Q: The target is a Bet v I/Major latex protein domain-containing protein from Oleaceae.

Target sequence: MSKVLEVATPIRSSPDKFYDFFKNHTSDLLTVFPASFQSVQVLEGEDGKIGCVKVWNFIAGGISQMLKLRTEAINDAERTITYKAIEGDLMILYKVFQFTIAPGNGVAKWAIEYEKTTELVPPPEIYGVFSISITEVVDLYLLTH

Starting minibinder: SLIAELKGQIEDKKILKAAGEKTRDAAMEENRKQGSPEVREKILQAEIFVAKMQTRIDAFETMLKMAQ

Co-folded model of the target and the binder:
């Protein structure tokens, strides 16, 4: 049974620019947020397209980790992109982990859908906070470049 | 100013992180003497708190660098 952790973070940048960053320029996170994003590699498919598979190495909560993400859905009209975890360190805790980024006017929403491996696993609050951090860093970047 | 606000946030989150680390260490000592589900939960919650503070510090430091 999956649950959803929703996070809404204020943004000042254009929702179109914010959306385009995640759809077409996520590799720029290595330059924009280098404290957290260490490397990214496309393993399969094409960047900005459904089915694209990327391997990320990143730091969240002070812990280096690997996550392989597949782009599951793109809706340009709604400015939504869904990424599914298909392999990674967090899957020890979450047998289902996928998230949707939805920029809007004045706010960017992240919806993290997850299913715990055991009932003792806490909700993915670290990743909720990480989504706030990514949003704030990217927003400032877009406002200043 | 944005720079002053970012510096304040970094300072505040570092203080909170250190407080969380002390809570974690105290709970870990308690666990070594007498473990329980309640003590292990204290450790977990303190670790989550520390991780949240570190995640916020990393972002604020990145933004401070960008603003300077």
């Amino acid at each position: 049974m999956s649950k959803v952790l929703e996070v809404a973070t204020p943004i000042r940048s254009s929702p179109d620019k914010f959306y385009d960053f995640f759809k077409n320029h996520t590799s720029d996170l290595l330059t924009v947020f280098p404290a957290s994003f260490q490397s990214v590699q496309v393993l399969e498919g094409e960047d900005g397209k459904i089915g694209c598979v990327k391997v990320w190495n990143f730091i969240a909560g002070g812990i280096s980790q690997m996550l392989k993400l597949r782009t599951e859905a793109i809706n340009d009209a709604e400015r939504t992109i869904t990424y599914k975890a298909i392999e990674g360190d967090l899957m020890i805790l979450y047998k289902v982990f996928q998230f949707t980024i939805a920029p809007g006017n004045g706010v960017a929403k992240w919806a993290i859908e997850y299913e715990k491996t055991t009932e003792l696993v806490p909700p993915p609050e670290i990743y909720g906070v990480f989504s706030i951090s990514i949003t704030e860093v990217v927003d400032l970047y877009l406002l200043t470049h | 100013s944005l720079i002053a606000e970012l510096k304040g946030q970094i300072e505040d989150k570092k203080i909170l992180k250190a407080a969380g680390e002390k809570t974690r260490d105290a709970a870990m000592e308690e666990n070594r003497k007498q473990g329980s589900p309640e003590v292990r939960e204290k450790i977990l919650q303190a670790e989550i708190f520390v991780a949240k503070m570190q995640t916020r510090i990393d972002a604020f430091e990145t933004m401070l660098k960008m603003a300077q």

A: All structures and binding effects here are computed predictions, not measurements.

Q: The first trial puts arginine in place of binder Met63, which touches target Glu136, Val137 and Leu140. Should it go into affinity maturation?

A: No; it is predicted to undermine binding severely. No reliable bound arrangement emerges, so the cause is uncertain; arginine's broad, charged tip may fit poorly beside valine and leucine.

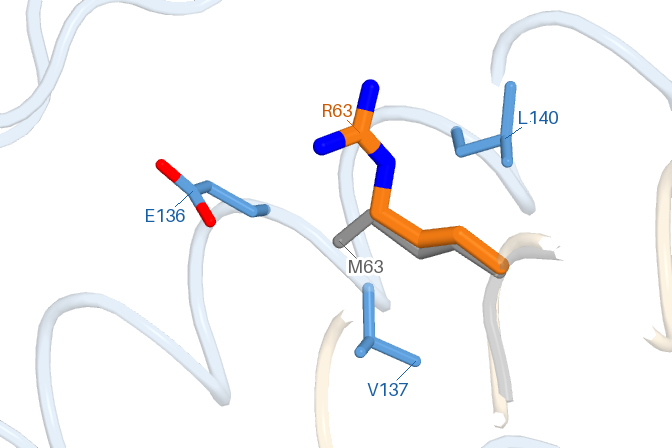
Arginine (orange) in place of Met63 (gray), overlaid on the earlier pose, with target Glu136, Val137 and Leu140 (blue). The close-ups each come from a single predicted structure, whose polar contacts are dashed; the text goes by what most predictions agree on, which may be fewer bonds.

Q: Binder Thr62 rests against target Phe33 and Val137. Is binding worse or better with isoleucine in its place?

A: Far worse, by prediction, and the variant cannot be placed confidently. Isoleucine suits nonpolar neighbours but may be too large here.

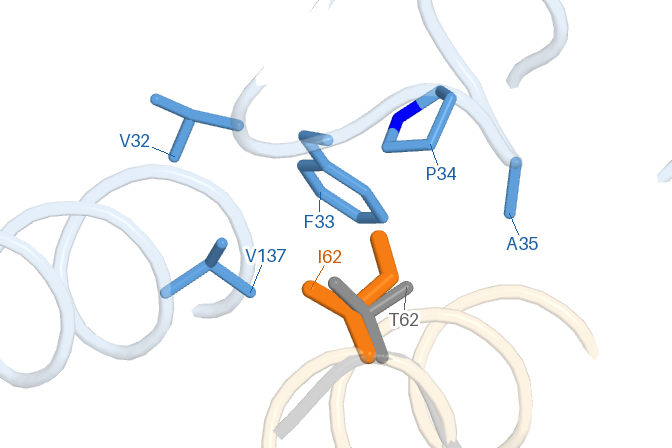
Isoleucine in place of Thr62, overlaid on the earlier pose, with target Phe33 and Val137.

Q: I need a binder at least as good as the template, the best design so far. Does glutamate in place of Asp12, which has no steady target contact, clear that bar?

A: Yes, it surpasses it in the predictions and becomes the template. Glu12 makes no lasting contact either, so contacts don't explain the gain.

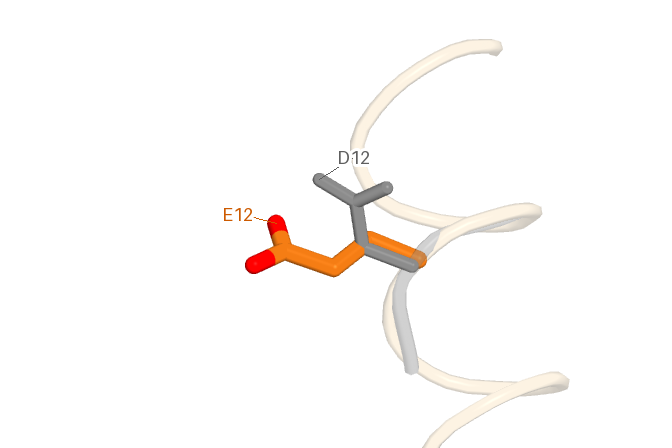
Glutamate in place of Asp12, with no target residue nearby.

Q: Would tyrosine in place of Leu44, which lies against target Pro122, be a step backward?

A: Yes, modelled binding worsens greatly. Tyrosine still meets Pro122, but binder Ile48 no longer does, suggesting that the ring disturbs neighbouring packing.

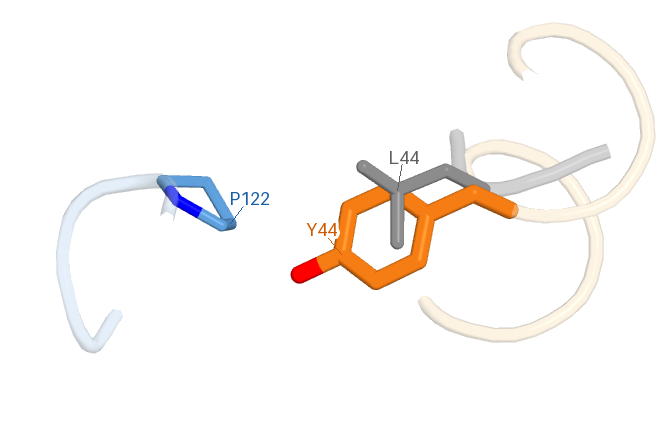
Tyrosine in place of Leu44, with target Pro122.

Q: Binder Ala59 touches target Ser133, and Met63 touches target Glu136, Val137 and Leu140. With isoleucine in place of Ala59 and leucine in place of Met63, where does the variant stand?

A: Far behind the template in predicted binding, with no dependable pose. Branched side chains may crowd the target helix, but this trial cannot apportion blame.

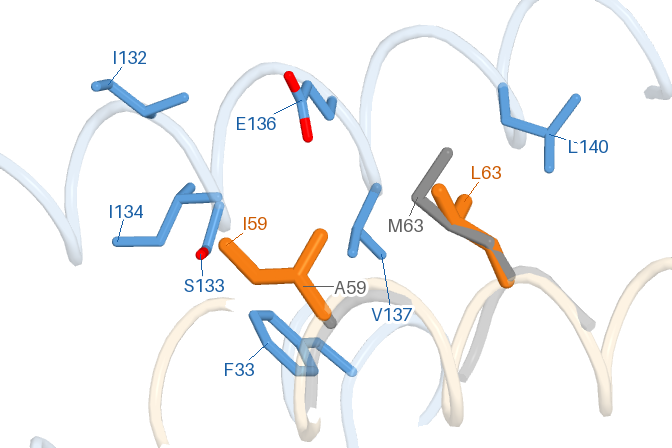
Isoleucine in place of Ala59 and leucine in place of Met63, overlaid on the earlier pose, with target Ser133, Val137 and Leu140.

Q: Binder Ala51 meets target Gly61 and Ile126. Does methionine in its place strengthen the hold?

A: Yes, computed binding strengthens, and the mutation is kept. Methionine has the same partners and probably fills more space between the target's loop and helix. Binder Thr55 loses a backbone hydrogen bond to target Ser133.

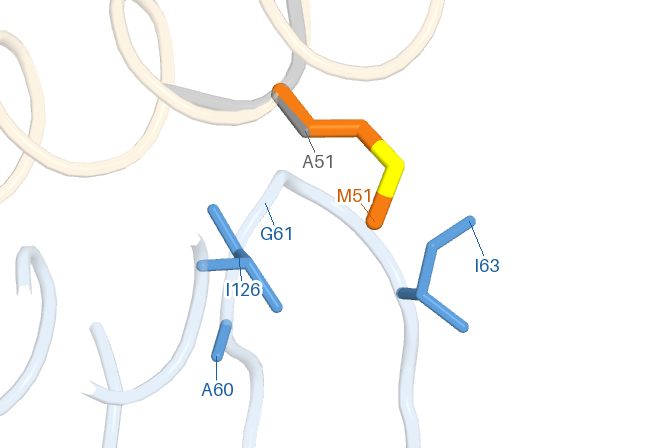
Methionine in place of Ala51, with target Gly61 and Ile126.

Q: Binder Lys52 lies along target Glu125 and Val129, forming a salt bridge with the glutamate. Should glycine in its place go forward?

A: No; it is expected to undermine binding badly, and the complex becomes uncertain. Glycine removes the side chain and tends to destabilize helices; either could matter.

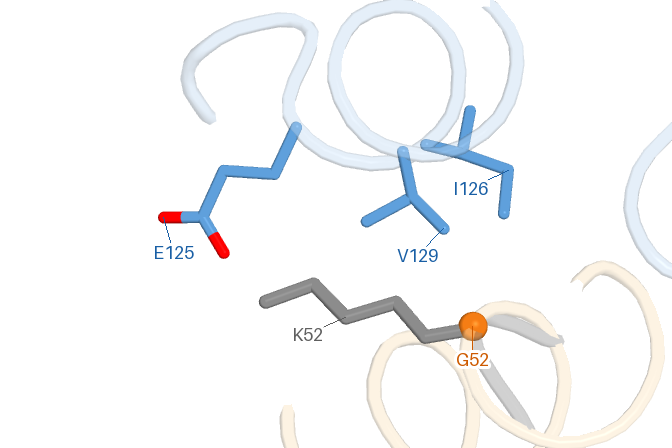
Glycine in place of Lys52, overlaid on the earlier pose, with target Glu125, Ile126 and Val129.

Q: Is binding worse or better with proline in place of Leu44, the neighbour of target Pro122?

A: Much worse, as modelled. The new proline has no steady target contact and, lacking a backbone amide hydrogen, may distort the binder's second helix.

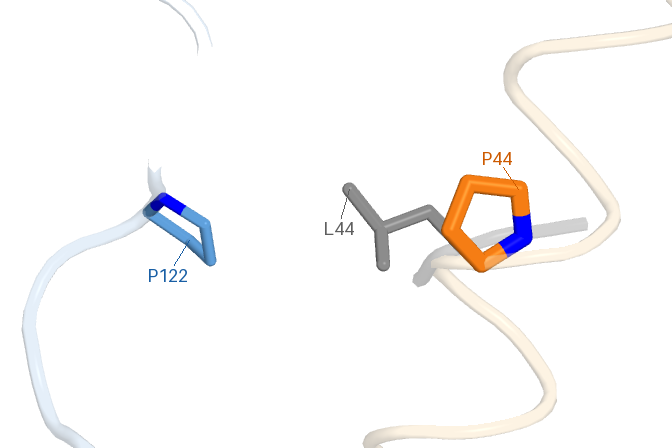
Proline in place of Leu44, with target Pro122.

Q: Does leucine in place of Met51, which contacts target Gly61 and Ile126, at least match the template?

A: No, it is predicted to fall short. Leucine keeps both partners and adds target Ile63, while binder Thr55 regains its bond to target Ser133. These gains don't explain the loss; perhaps flexible methionine fits more comfortably.

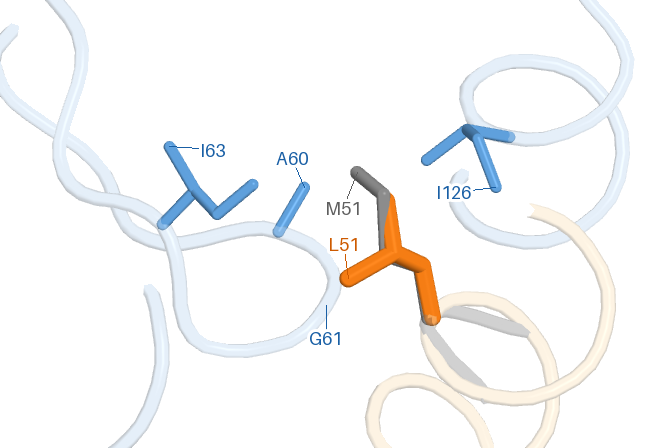
Leucine in place of Met51, with target Gly61, Ile63 and Ile126.

Q: Binder Thr62 touches target Phe33 and Val137; Met63 touches target Glu136, Val137 and Leu140. Would phenylalanine in place of Thr62 with lysine in place of Met63 be a step backward?

A: Yes, predicted binding worsens sharply, leaving no trustworthy pose. The aromatic ring may be too bulky, though neither mutation is isolated here.

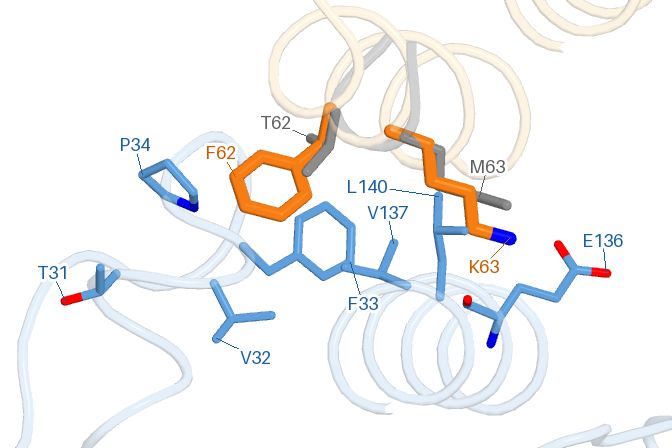
Phenylalanine in place of Thr62 and lysine in place of Met63, overlaid on the earlier pose, with target Phe33, Glu136 and Val137.

Q: Binder Lys52 pairs with target Glu125 and touches Val129. Binder Thr55 hydrogen-bonds to target Gly61's backbone and touches Val129 and Phe130. Where does isoleucine in place of both leave the design?

A: Ahead in the predictions, so both mutations join the template. Ile52 contacts target Glu125, Ile126 and Val129; Ile55 contacts target Ala60, Gly61, Ile126, Val129 and Phe130. Binder Met51 also reaches target Ile63. Broader nonpolar packing plausibly outweighs the lost salt bridge and hydrogen bond, but neither mutation can be credited alone.

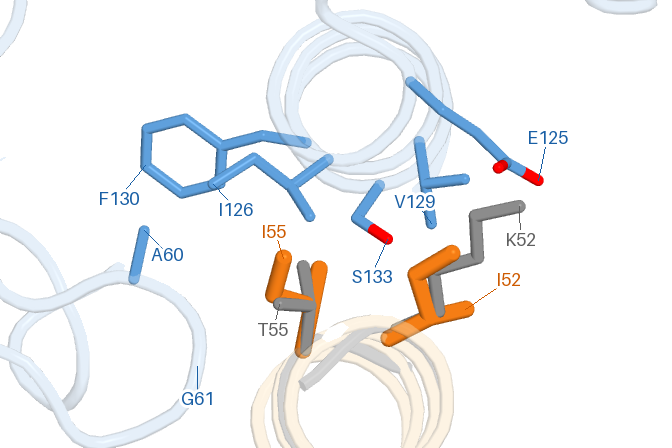
Isoleucines in place of Lys52 and Thr55, with target Gly61, Glu125, Ile126, Val129 and Phe130.

Q: Does glutamate in place of Met28, which makes no regular target contact, strengthen the hold?

A: No, computed binding stays roughly where it was, and the template stands. Glu28 likewise stays off the interface.

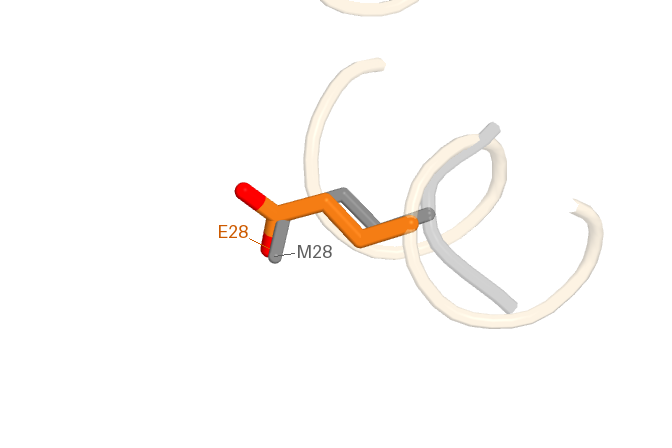
Glutamate in place of Met28, with no target residue nearby.

Q: Binder Ala59 sits against target Ser133, while Phe60 only grazes target Glu136. Should glutamate in place of Ala59 with leucine in place of Phe60 go forward?

A: No; the pair is predicted to weaken binding. Glu59 hydrogen-bonds to Ser133 and touches target Glu136 and Val137, Leu60 has no steady contact, and binder Arg56 loses its bond to Ser133. Crowding and repulsion between the glutamates may contribute, as may losing Phe60.

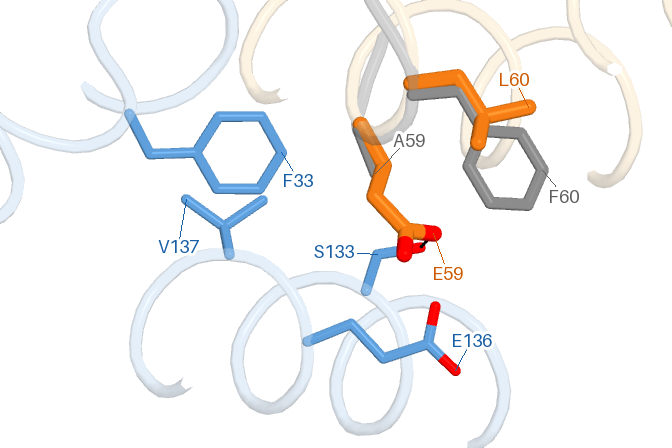
Glutamate in place of Ala59 and leucine in place of Phe60, with target Ser133, Glu136 and Val137.

Q: Is binding worse or better with just lysine in place of Met63, beside target Glu136, Val137 and Leu140?

A: Neither; the prediction is about unchanged, and methionine stays. Lysine keeps those contacts and adds a salt bridge to Glu136. Its slender chain may mimic methionine better than arginine does, though arginine's result comes from an earlier template.

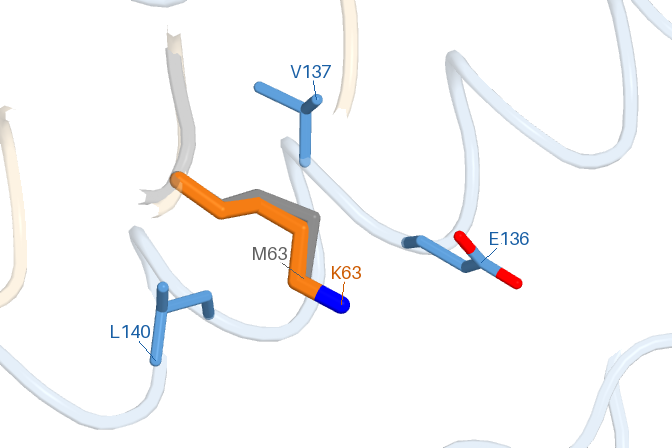
Lysine in place of Met63, with target Glu136, Val137 and Leu140.

Q: Binder Arg56 touches target Val129, hydrogen-bonds to Ser133 and forms a salt bridge with Glu136. Does lysine in its place meet the template's standard?

A: Yes, it matches it in modelled binding, without replacing it. Lysine retains only the Val129 contact, suggesting that those polar links add little net benefit.

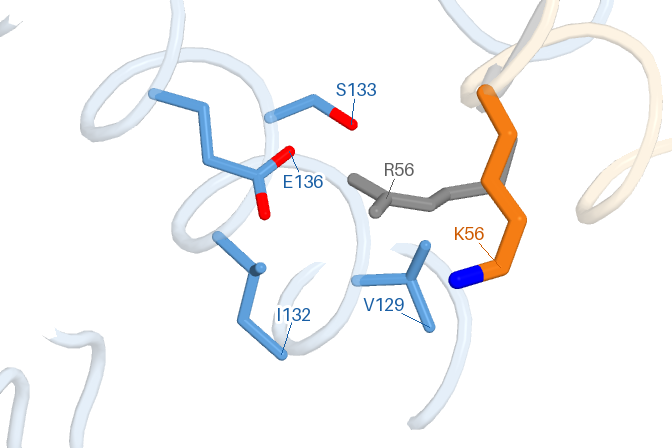
Lysine in place of Arg56, with target Val129, Ser133 and Glu136.

Q: Binder Leu44 meets target Pro122, and Met66 meets target Val137, Leu140 and Tyr141. Would isoleucine in place of Leu44 with tyrosine in place of Met66 be a step backward?

A: No, the prediction is more like standing still, and neither is kept. Ile44 has no steady contact, while Tyr66 hydrogen-bonds to target Val32's backbone and touches Val32, Leu140, Tyr141 and His145. A loss and a gain may cancel.

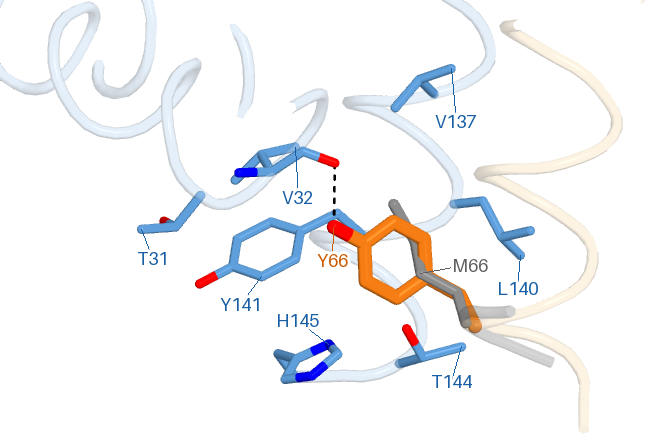
Tyrosine in place of Met66, with target Val32, Leu140, Tyr141 and His145.

Q: Binder Ala4 has no stable target contact. Where does the variant with glutamate in its place stand?

A: Level with the template, as computed, so alanine stays. Glu4 finds no steady partner either, which probably explains it.

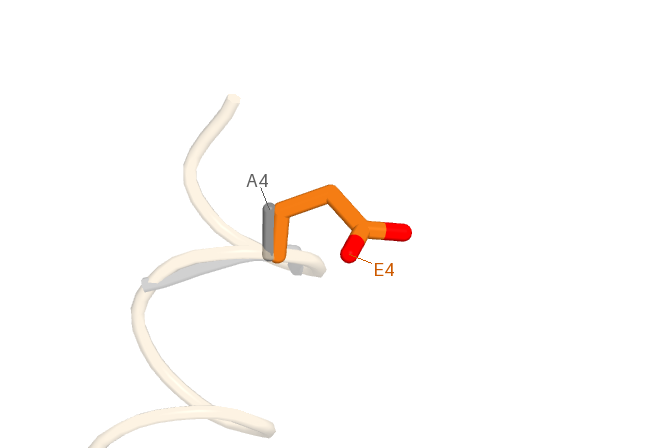
Glutamate in place of Ala4, with no target residue nearby.

Q: Does isoleucine in place of Ala59, against target Ser133, strengthen the hold on its own?

A: No, predicted binding gets much weaker. Isoleucine touches target Phe33, Ser133 and Val137, and binder Asp58 now reaches Phe33, but binder Thr62 loses Val137. The extra bulk may shift how the helix sits.

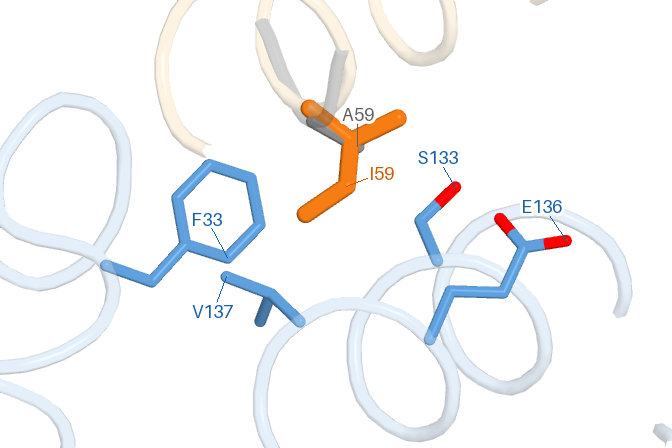
Isoleucine in place of Ala59, with target Phe33, Ser133 and Val137.

Q: Should serine in place of Ala59, again facing target Ser133, go into affinity maturation?

A: It is optional; predicted binding seems unaffected, and the template keeps alanine. Serine touches target Phe33 and hydrogen-bonds to Ser133, and is probably small enough to avoid crowding.

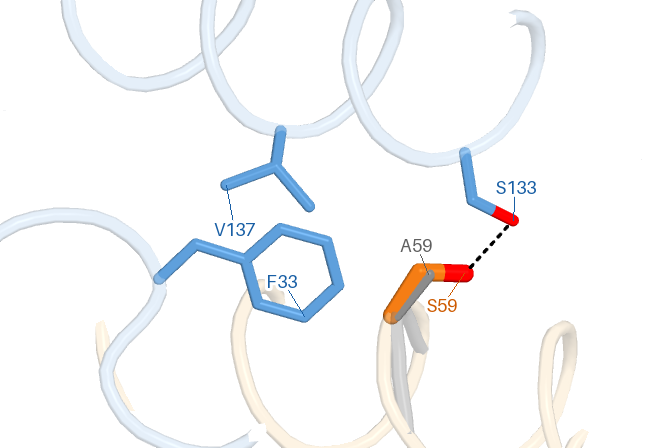
Serine in place of Ala59, with target Phe33, Ser133 and Val137.

Q: Which design comes out best overall?

A: The one with glutamate in place of Asp12, methionine in place of Ala51, and isoleucines in place of Lys52 and Thr55. It is predicted to bind far better than the start, with a confidently modelled interface.

Final sequence: SLIAELKGQIEEKKILKAAGEKTRDAAMEENRKQGSPEVREKILQAEIFVMIMQIRIDAFETMLKMAQ

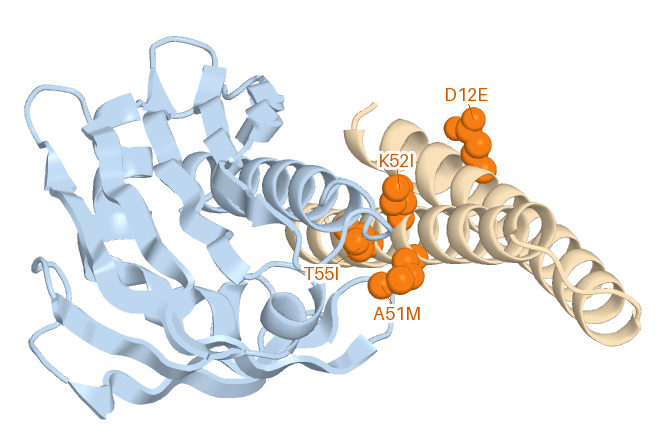
The final complex, with the target pale blue, the binder pale orange and the changed side chains as orange spheres.

Q: What does this target want from a binder?

A: The predictions favor a largely nonpolar face on the binder's second helix. Flexible Met51 and the Ile52 and Ile55 pair cover the target's Gly61 region and Ile126, Val129 and Phe130. Binder Leu44 and Ile48 meet target Pro122, while binder Thr62, Met63 and Met66 cover target Phe33, Val137, Leu140 and Tyr141.

On the binder, they favor small alanine or serine at 59, tolerate lysine at 56 or 63, and prefer glutamate to aspartate at 12 for unclear reasons. They disfavor tyrosine or proline at 44, leucine at 51, glycine at 52, larger side chains at 59 and 62, and arginine at 63. Fit appears to matter more than extra contacts.